# Design review: a helical minibinder against a Chryseobacterium DUF3471 protein

A single leucine on a loop stood out in an otherwise polar site on the target, a DUF3471 domain-containing protein from Chryseobacterium. The strands and loops around it offered mostly threonines, serines and glycines, along with an asparagine and two acidic residues. The binder was a helical minibinder of 63 residues.

Target sequence: MKNKLKPFTLLFLLASFFNLQSCDQMIDEIHKNKEEQNYVSPYRGKYTGTYTGDSTGELIINVSEKGSIEITRTSLNFSESYYTGFINASLNTTNKAPSGFMLIGNLNSKMGTWEMGSSKGNWTVKKN

Starting binder sequence: SDEEMKRLAERLYEIARAAGNPKDEVRLVRAAVLVREGGEENIRRARRILRRLAKKYAEQLSQ

Backbone model:
């Protein structure tokens, strides 16, 4: 694609001034795709711990090589899982378990809060 | 029996919650999981947990 910098509103996107150009963009996209194919999440692995507060149970967090996160909680009589991902280093809060259970926090500190409807509490894990 | 262990774990869990002792709640969740997984070693571990907590909360269990 011709790397034409318009003298108008696109300047702020182009202000980093990639010049040049469509070949450079294609090369960058090839490198980006190769890097994405080789990506391994630094958080990959299995984490185990507990949650406490308005309810108490065990946690298992499995992080895939690509950074997909499976969260499993087990209470006295009940177990459920849900999937989420990362926003930067933090757990994405878009998804929750069927019960409404959701972890809030990050896997650097390996702790945070949880919510389930009006119930709430804290959680901690260790990487195995 | 496994059912007796499950019922004891449930009752001790309620007692531990009323006492505000989350570490004991976690131990009781662990015991319940061990009973569900089954096997001689797991049942022995679960029984040990339940015995310790039944002793700790003996007064509440007798009510």
């Amino acid at each position: 694609m011709k790397n034409k910098l318009k003298p108008f509103t696109l300047l702020f996107l182009l202000a980093s001034f990639f010049n040049l150009q469509s070949c450079d963009q294609m090369i960058d996209e090839i490198h980006k795709n190769k890097e994405e194919q080789n990506y391994v999440s630094p958080y990959r692995g299995k984490y185990t711990g507990t949650y406490t507060g308005d309810s108490t149970g065990e946690l298992i967090i499995n992080v895939s090589e690509k950074g997909s996160i499976e969260i499993t909680r087990t209470s006295l009589n009940f177990s459920e899982s849900y999937y989420t991902g990362f926003i930067n280093a933090s757990l994405n809060t878009t998804n929750k378990a069927p019960s409404g259970f959701m972890l809030i926090g990050n896997l650097n500190s390996k702790m945070g809060t949880w919510e389930m409807g009006s119930s709430k509490g804290n959680w901690t894990v260790k990487k195995n | 029996s496994d059912e007796e262990m499950k019922r004891l774990a449930e009752r001790l869990y309620e007692i531990a919650r009323a006492a505000g002792n989350p570490k004991d709640e976690v131990r009781l969740v662990r015991a319940a999981v061990l009973v569900r997984e089954g096997g001689e070693e797991n049942i022995r571990r679960a029984r040990r947990i339940l015995r310790r907590l039944a002793k700790k909360y003996a007064e509440q269990l007798s009510q």

All structures and all effects of mutations described here were computed predictions, not measurements.

In the starting model, the binder's Glu10 and Tyr13 on helix 1 and Ala32 on helix 2 gathered around that leucine, Leu76, while binder Arg36 hydrogen-bonded to its backbone. Target Thr56 met the binder's Tyr13, Glu25 and Val26. Binder Arg17 reached the backbone of target Asp54, and binder Arg30 formed a salt bridge with target Glu58. Each round mutated the binder, starting from the best design so far.

## The contacts around target Thr56 and Leu76

Round 1 tried R17K/V26D. Arg17 on helix 1 had hydrogen-bonded to the backbone of target Asp54, and Val26 on helix 2 had rested against target Thr50 and Thr56. As far as predicted binding went, the pair was highly detrimental. The variant could not be placed reliably on the target. An aspartate may have been costly to bury against the threonines, though the lysine could also have contributed.

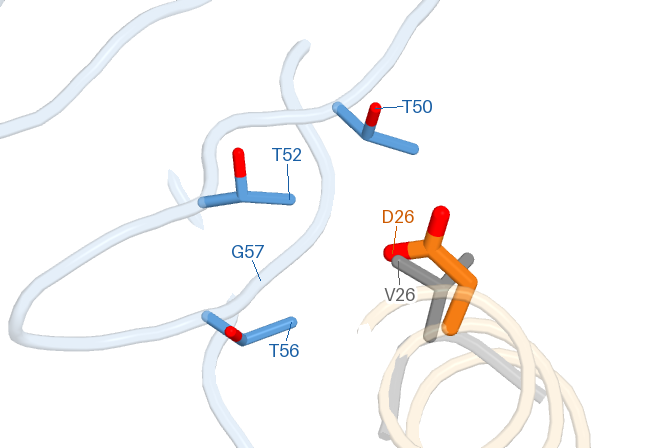
V26D overlaid on the earlier design's pose, with the old side chain gray, the new one orange, and target Thr50, Thr52, Thr56 and Gly57 blue. Throughout, dashed lines are the polar contacts of just the one model drawn; a bond that most other predictions lack is treated as absent in the text.

Round 2 made E10D/Y13R on helix 1, where both original residues touched target Leu76 and Tyr13 also covered Thr56. What the mutations produced in the model was much weaker binding. No dependable pose emerged. Shortening one side chain and swapping a ring for a charge plausibly removed nonpolar cover from the leucine.

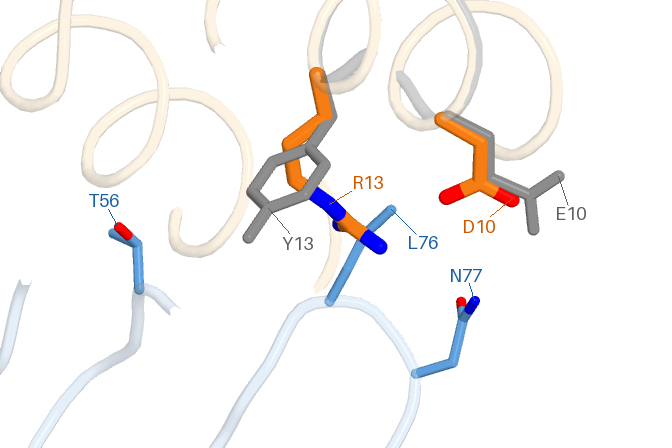
E10D/Y13R overlaid on the earlier pose, beside target Thr56, Leu76 and Asn77.

Round 3 tested Y13H alone, changing the ring that spanned target Thr56 and Leu76. The computed verdict was detrimental. His13 kept the Leu76 contact but lost Thr56, while binder Val29 gained a contact with target Thr74. The smaller, more polar ring was probably less able to bridge the two target loops.

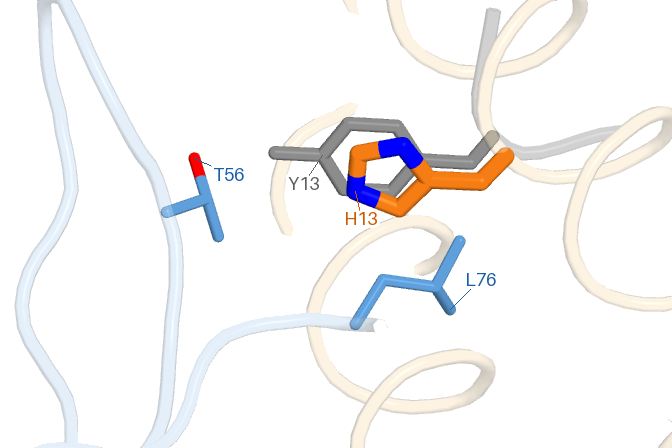
Y13H with target Thr56 and Leu76.

Round 4 introduced E10A/E25S. Glu10 had lain against target Leu76, and Glu25 on helix 2 had both touched and hydrogen-bonded to target Thr56. Next to the best design so far, still the starting one, the variant was predicted to bind far worse. Ala10 only grazed Leu76, and Ser25 stayed against Thr56 without the hydrogen bond. Both replacements seemed too short for the job, although their separate costs were not resolved.

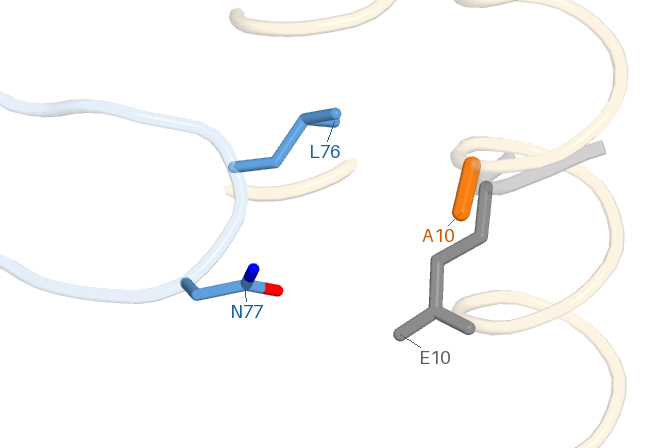
E10A with target Leu76 and Asn77.

## Helix 2 and its neighbours on helix 1

Round 5 combined E14R/P22V. Glu14 on helix 1 had no consistent target contact, and Pro22 on helix 2 only brushed target Thr52 and Thr56. The pair was expected to raise affinity, and both mutations were carried forward. Val22 now sat against Thr52, and binder Arg17 gained a hydrogen bond to the backbone of target Gly53, while Arg14 made no lasting contact. Valine's branched side chain may have suited the threonine's methyl group, but neither mutation was tested alone.

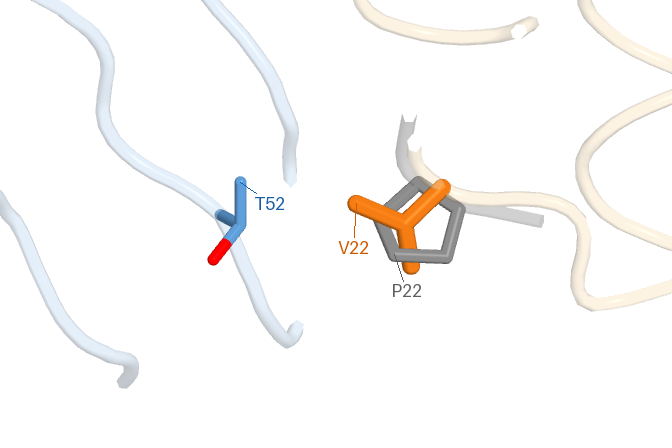
P22V with target Thr52.

Round 6 tried A9Y/R36Q. Ala9 on helix 1 had scarcely reached target Leu76, whereas Arg36 on helix 2 had hydrogen-bonded to that residue's backbone. By prediction, the pair likely made a far looser binder than the best design so far. The model found no convincing placement. Glutamine may have fallen short of the backbone, or tyrosine may have crowded the leucine.

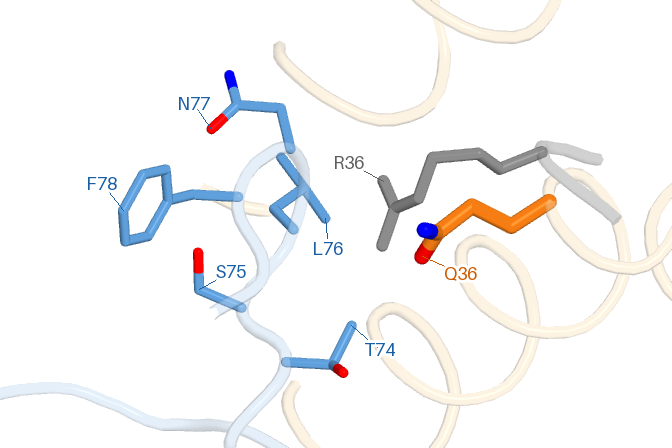
R36Q overlaid on the earlier pose, near target residues Thr74 through Phe78.

Round 7 made E25K/R30Y on helix 2, replacing the hydrogen-bond partner of target Thr56 and the salt-bridge partner of target Glu58. For modelled binding, the change was severely detrimental. The pose was too uncertain for contacts to be read. Lysine cannot accept a hydrogen bond as glutamate does, and tyrosine offers Glu58 no positive charge, so either mutation could have been responsible.

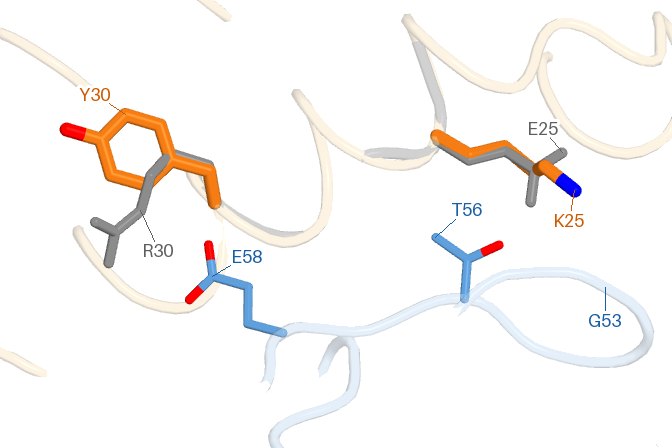
E25K/R30Y overlaid on the earlier pose, with target Gly53, Thr56 and Glu58.

Round 8 tested V26F, at a valine that by then rested on target Thr50. What it produced was much weaker predicted binding. Phe26 reached target Thr50, Thr52 and Thr56, but binder Val22 lost Thr52 and binder Val29 lost Thr56. The bulky ring apparently gained its contacts at the expense of its neighbours, suggesting that a small side chain let the helix sit better as a whole.

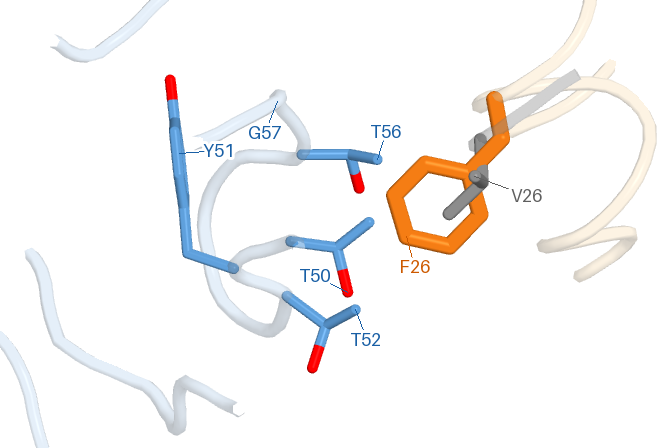
V26F with target Thr50, Tyr51, Thr52, Thr56 and Gly57.

## The outer surface and the contacts with the target's loops

Round 9 introduced K23A/R45E, on helices 2 and 3, where neither original residue had any persistent contact with the target. The computed verdict was beneficial, and both mutations joined E14R/P22V in the best design so far. Ala23 and Glu45 did not engage the target either, so the contacts did not explain the gain. A shift in overall charge or helix stability was possible, but untested.

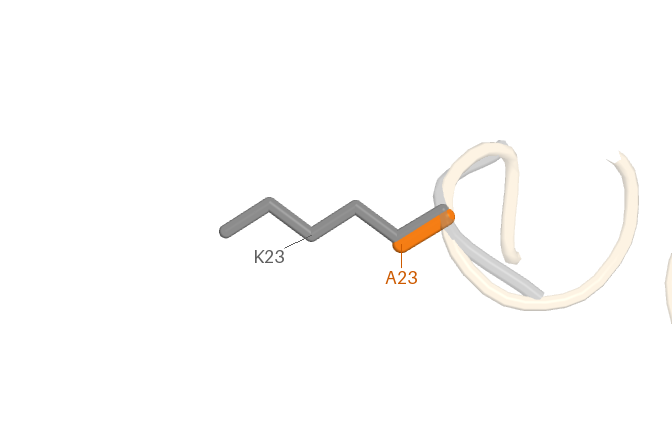
K23A, with no target residue close enough to be drawn.

Round 10 paired E10A/R17K. Glu10 had touched target Leu76, and Arg17 had hydrogen-bonded to the backbones of target Gly53 and Asp54. Compared with the best design so far, the variant was predicted to bind worse. Ala10 hardly met Leu76, and Lys17 kept the bond to Gly53 but not to Asp54. Arginine's broad guanidinium group probably spanned neighbouring backbone carbonyls better than lysine's amine. The milder loss than in rounds 1 and 4 hinted that V26D and E25S had mattered there, though the parent design differed.

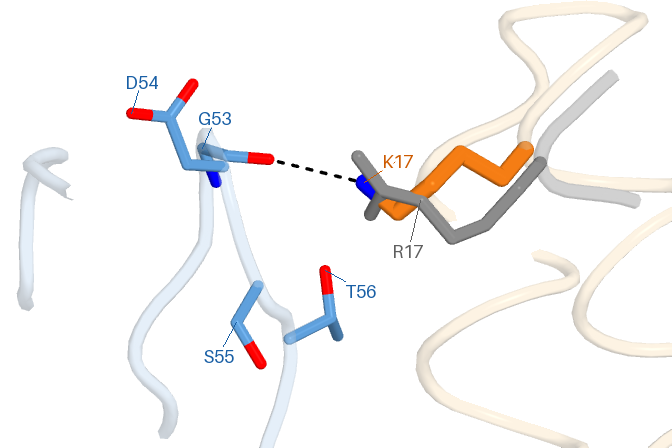
R17K with target Gly53, Asp54, Ser55 and Thr56.

Round 11 tried Y13R/R36Q. Tyr13 by now hydrogen-bonded to the backbone of target Thr56 as well as lying against Thr56 and Leu76, and Arg36 bonded to the backbones of target Ser75 and Leu76. The pair was expected to lower affinity sharply. No trustworthy pose was obtained. Each mutation had already appeared in a pair that fared badly, which was consistent with both original residues mattering but isolated neither.

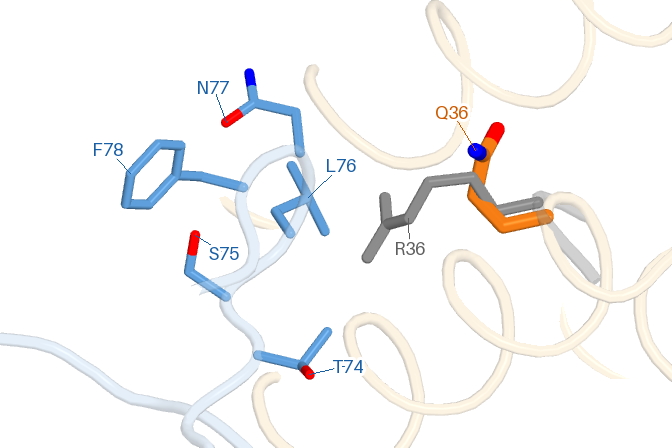
R36Q superimposed on the earlier pose, with target Ser75, Leu76, Asn77 and their neighbours.

Round 12 made A32L/R36E on helix 2. Ala32 had sat against target Leu76, beside the backbone hydrogen bonds made by Arg36. In the model, these mutations likely made the binder far looser than the best design so far. Its position on the target was unresolved. A glutamate carboxylate cannot donate a hydrogen bond to a carbonyl, and leucine may have been too large for alanine's space.

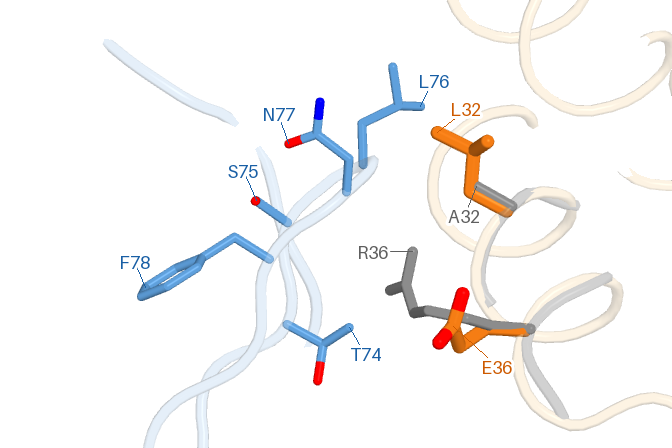
A32L/R36E overlaid on the earlier pose, near target residues Thr74 through Phe78.

## The start of helix 1 and the rim around target Leu76

Round 13 tested D2N, at an aspartate near the binder's N-terminus with no regular target contact. As far as predicted binding went, it was about neutral, and it was not kept. Asn2 likewise stayed off the target, suggesting that this charge mattered little.

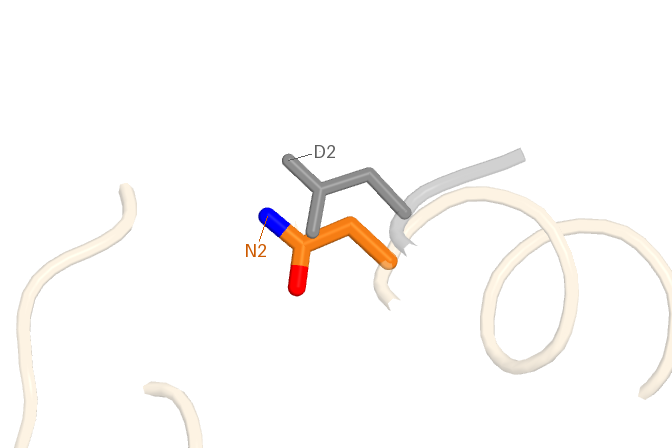
D2N, with no target residue near enough to be shown.

Round 14 introduced E10K/L28F. Glu10 had pressed against target Leu76, which Leu28 on helix 2 only skimmed. The result was much weaker computed binding. Without a reliable pose, the cause stayed open. Reversing the charge at position 10 or adding a ring at position 28 could each have disturbed the helices around the leucine.

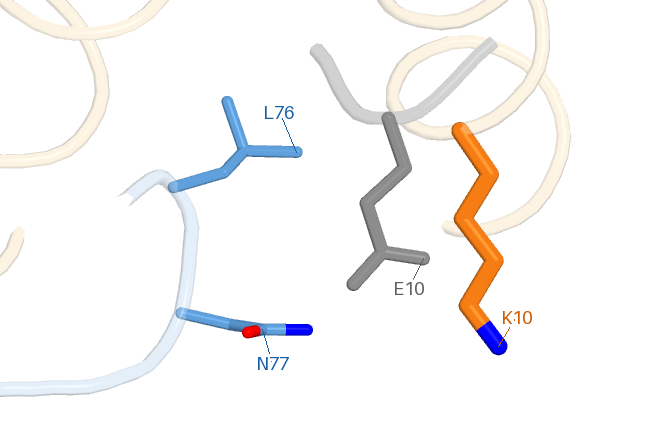
E10K overlaid on the earlier pose, beside target Leu76 and Asn77.

Round 15 made K6L on helix 1, where the lysine had no sustained contact with the target. The predicted verdict was beneficial, and K6L was carried forward. Leu6 made no such contact either, and binder Arg36 lost its hydrogen bond to the backbone of target Ser75 while keeping the one to Leu76. The contacts did not account for the improvement; leucine may have steadied the helix or its packing within the binder.

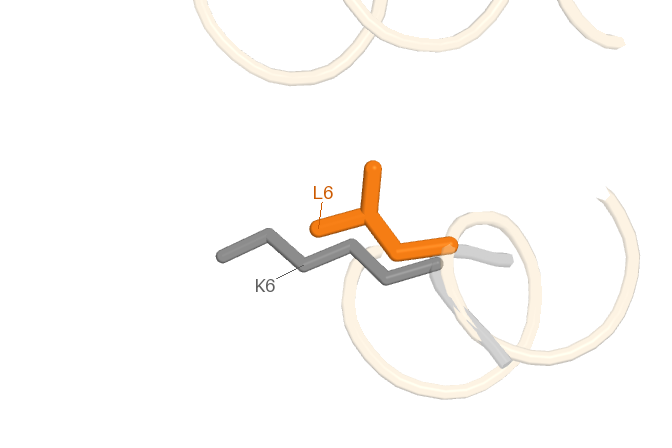
K6L, with no target residue within drawing range.

## The face across the target's strands and adjoining loops

Round 16 tried Y13K/V29Y. Tyr13 had bridged target Thr56 and Leu76, and Val29 on helix 2 had lain across target Thr56, Gly57 and Glu58. Next to the best design so far, the variant was predicted to bind far worse. No credible arrangement of the complex emerged. Packing over a glycine tends to bring a helix close to the target backbone, so Tyr29 may have lacked room, while Lys13 gave up the aromatic surface.

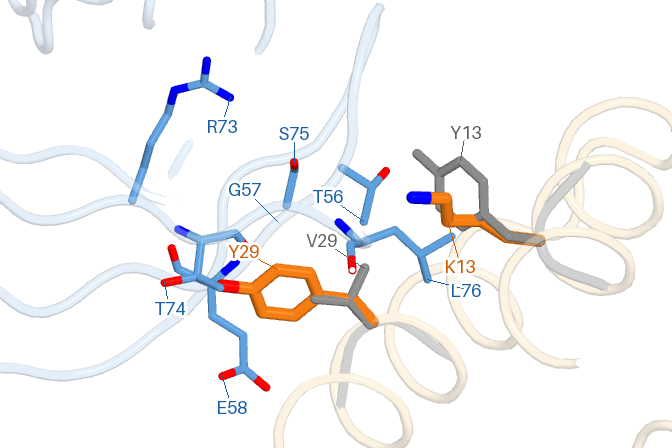
Y13K/V29Y overlaid on the earlier pose, with target Thr56 through Glu58 and Arg73 through Leu76.

Round 17 combined A9V/V33R. Ala9 had been at the fringe of target Leu76, and Val33 on helix 2 had rested on target Thr74. The pair was expected to lower affinity. Val9 still only brushed Leu76, while Arg33 left Thr74 to lie against target Glu58 and form a salt bridge with it. Binder Arg30 lost its own bridge to Glu58, Tyr13 its hydrogen bond to Thr56, and Ala32 its contact with Leu76. The new arginine seemed to compete for an acid that already had a partner, though Val9 may have shared in the disruption.

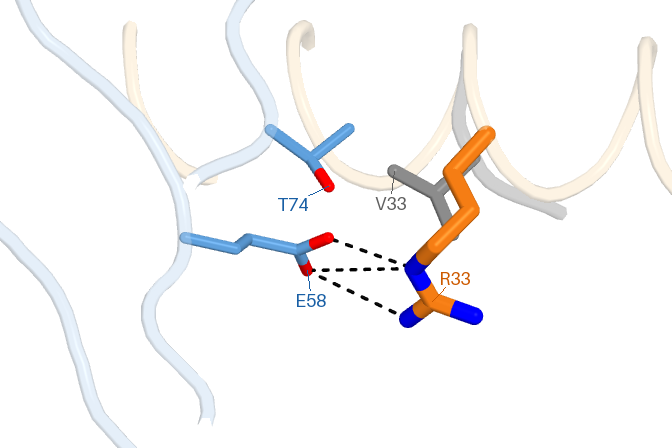
V33R with target Glu58 and Thr74.

Round 18 tested Y13N, replacing the tyrosine that covered target Thr56 and Leu76 and hydrogen-bonded to the Thr56 backbone. By prediction, it likely made a much looser binder. Asn13 retained only the Leu76 contact. As with histidine, the ability to form hydrogen bonds appeared insufficient without tyrosine's length and broad ring.

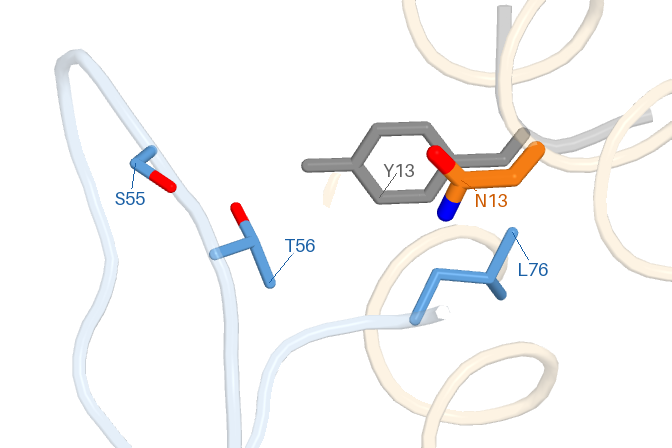
Y13N with target Ser55, Thr56 and Leu76.

Round 19 made R36Y, at the arginine that hydrogen-bonded to the backbone of target Leu76. For computed binding, the mutation was strongly detrimental. The variant had no well-defined pose. This single change showed that the prediction depended on position 36, in line with the pairs containing glutamine or glutamate there. A long, flexible, positively charged donor probably suited the loop's backbone carbonyls better than any of those replacements.

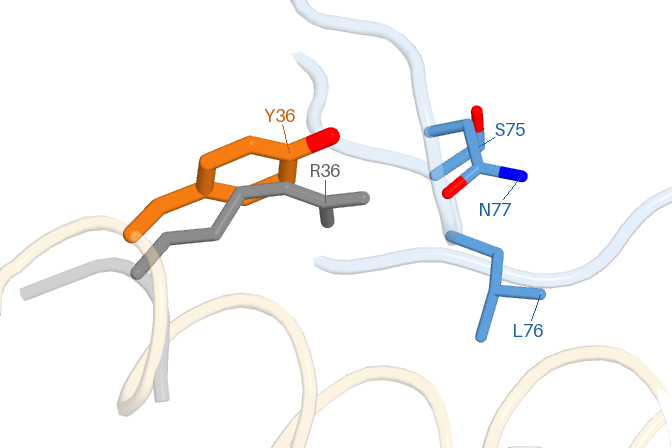
R36Y overlaid on the earlier pose, with target Ser75, Leu76 and Asn77.

## The whole interface

The best design overall came from round 15 and carried K6L/E14R/P22V/K23A/R45E. It was predicted to bind far better than the starting design, and its interface was modelled with confidence.

Final binder sequence: SDEEMLRLAERLYRIARAAGNVADEVRLVRAAVLVREGGEENIREARRILRRLAKKYAEQLSQ

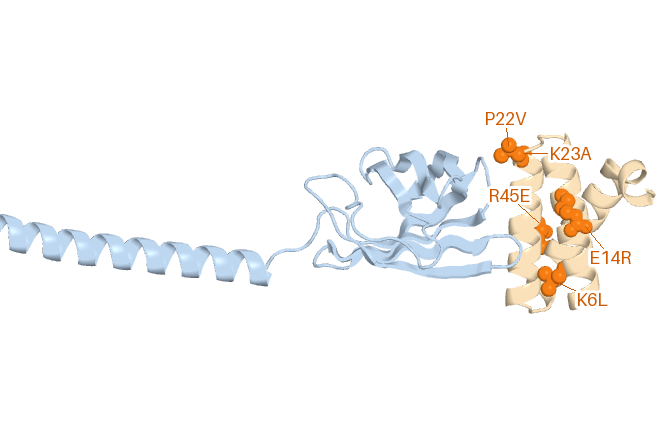
The whole final complex, with the target pale blue, the binder pale orange, and the side chains that differ from the start as orange spheres.

The predictions favored a binder that enclosed target Leu76, covered target Thr56 and hydrogen-bonded to the backbone of both loops. The clearest support, from single mutations, was for three binder residues: Tyr13, whose ring and hydroxyl linked Thr56 with Leu76; Arg36, a long cationic donor to the Leu76 backbone; and Val26, a compact nonpolar side chain on target Thr50.

Paired mutations gave less direct support for the rest. The predictions favored the binder's Glu10 and a small Ala32 beside target Leu76, Arg17 on the backbone of target Gly53 and Asp54, Glu25 as the hydrogen-bond partner of target Thr56, and Arg30 as the counter-charge to target Glu58. They also favored compact valines at binder positions 29 and 33, lying over the target's strands.

The predicted gains came at the edge of the interface or outside it, in variants that set Val22 against target Thr52 or changed residues with no lasting target contact. The predictions argued against shortening the side chains that reached the loops, replacing Tyr13 or Arg36, or putting bulk or charge in place of the valines at positions 26, 29 and 33, even where the new residue made additional contacts of its own.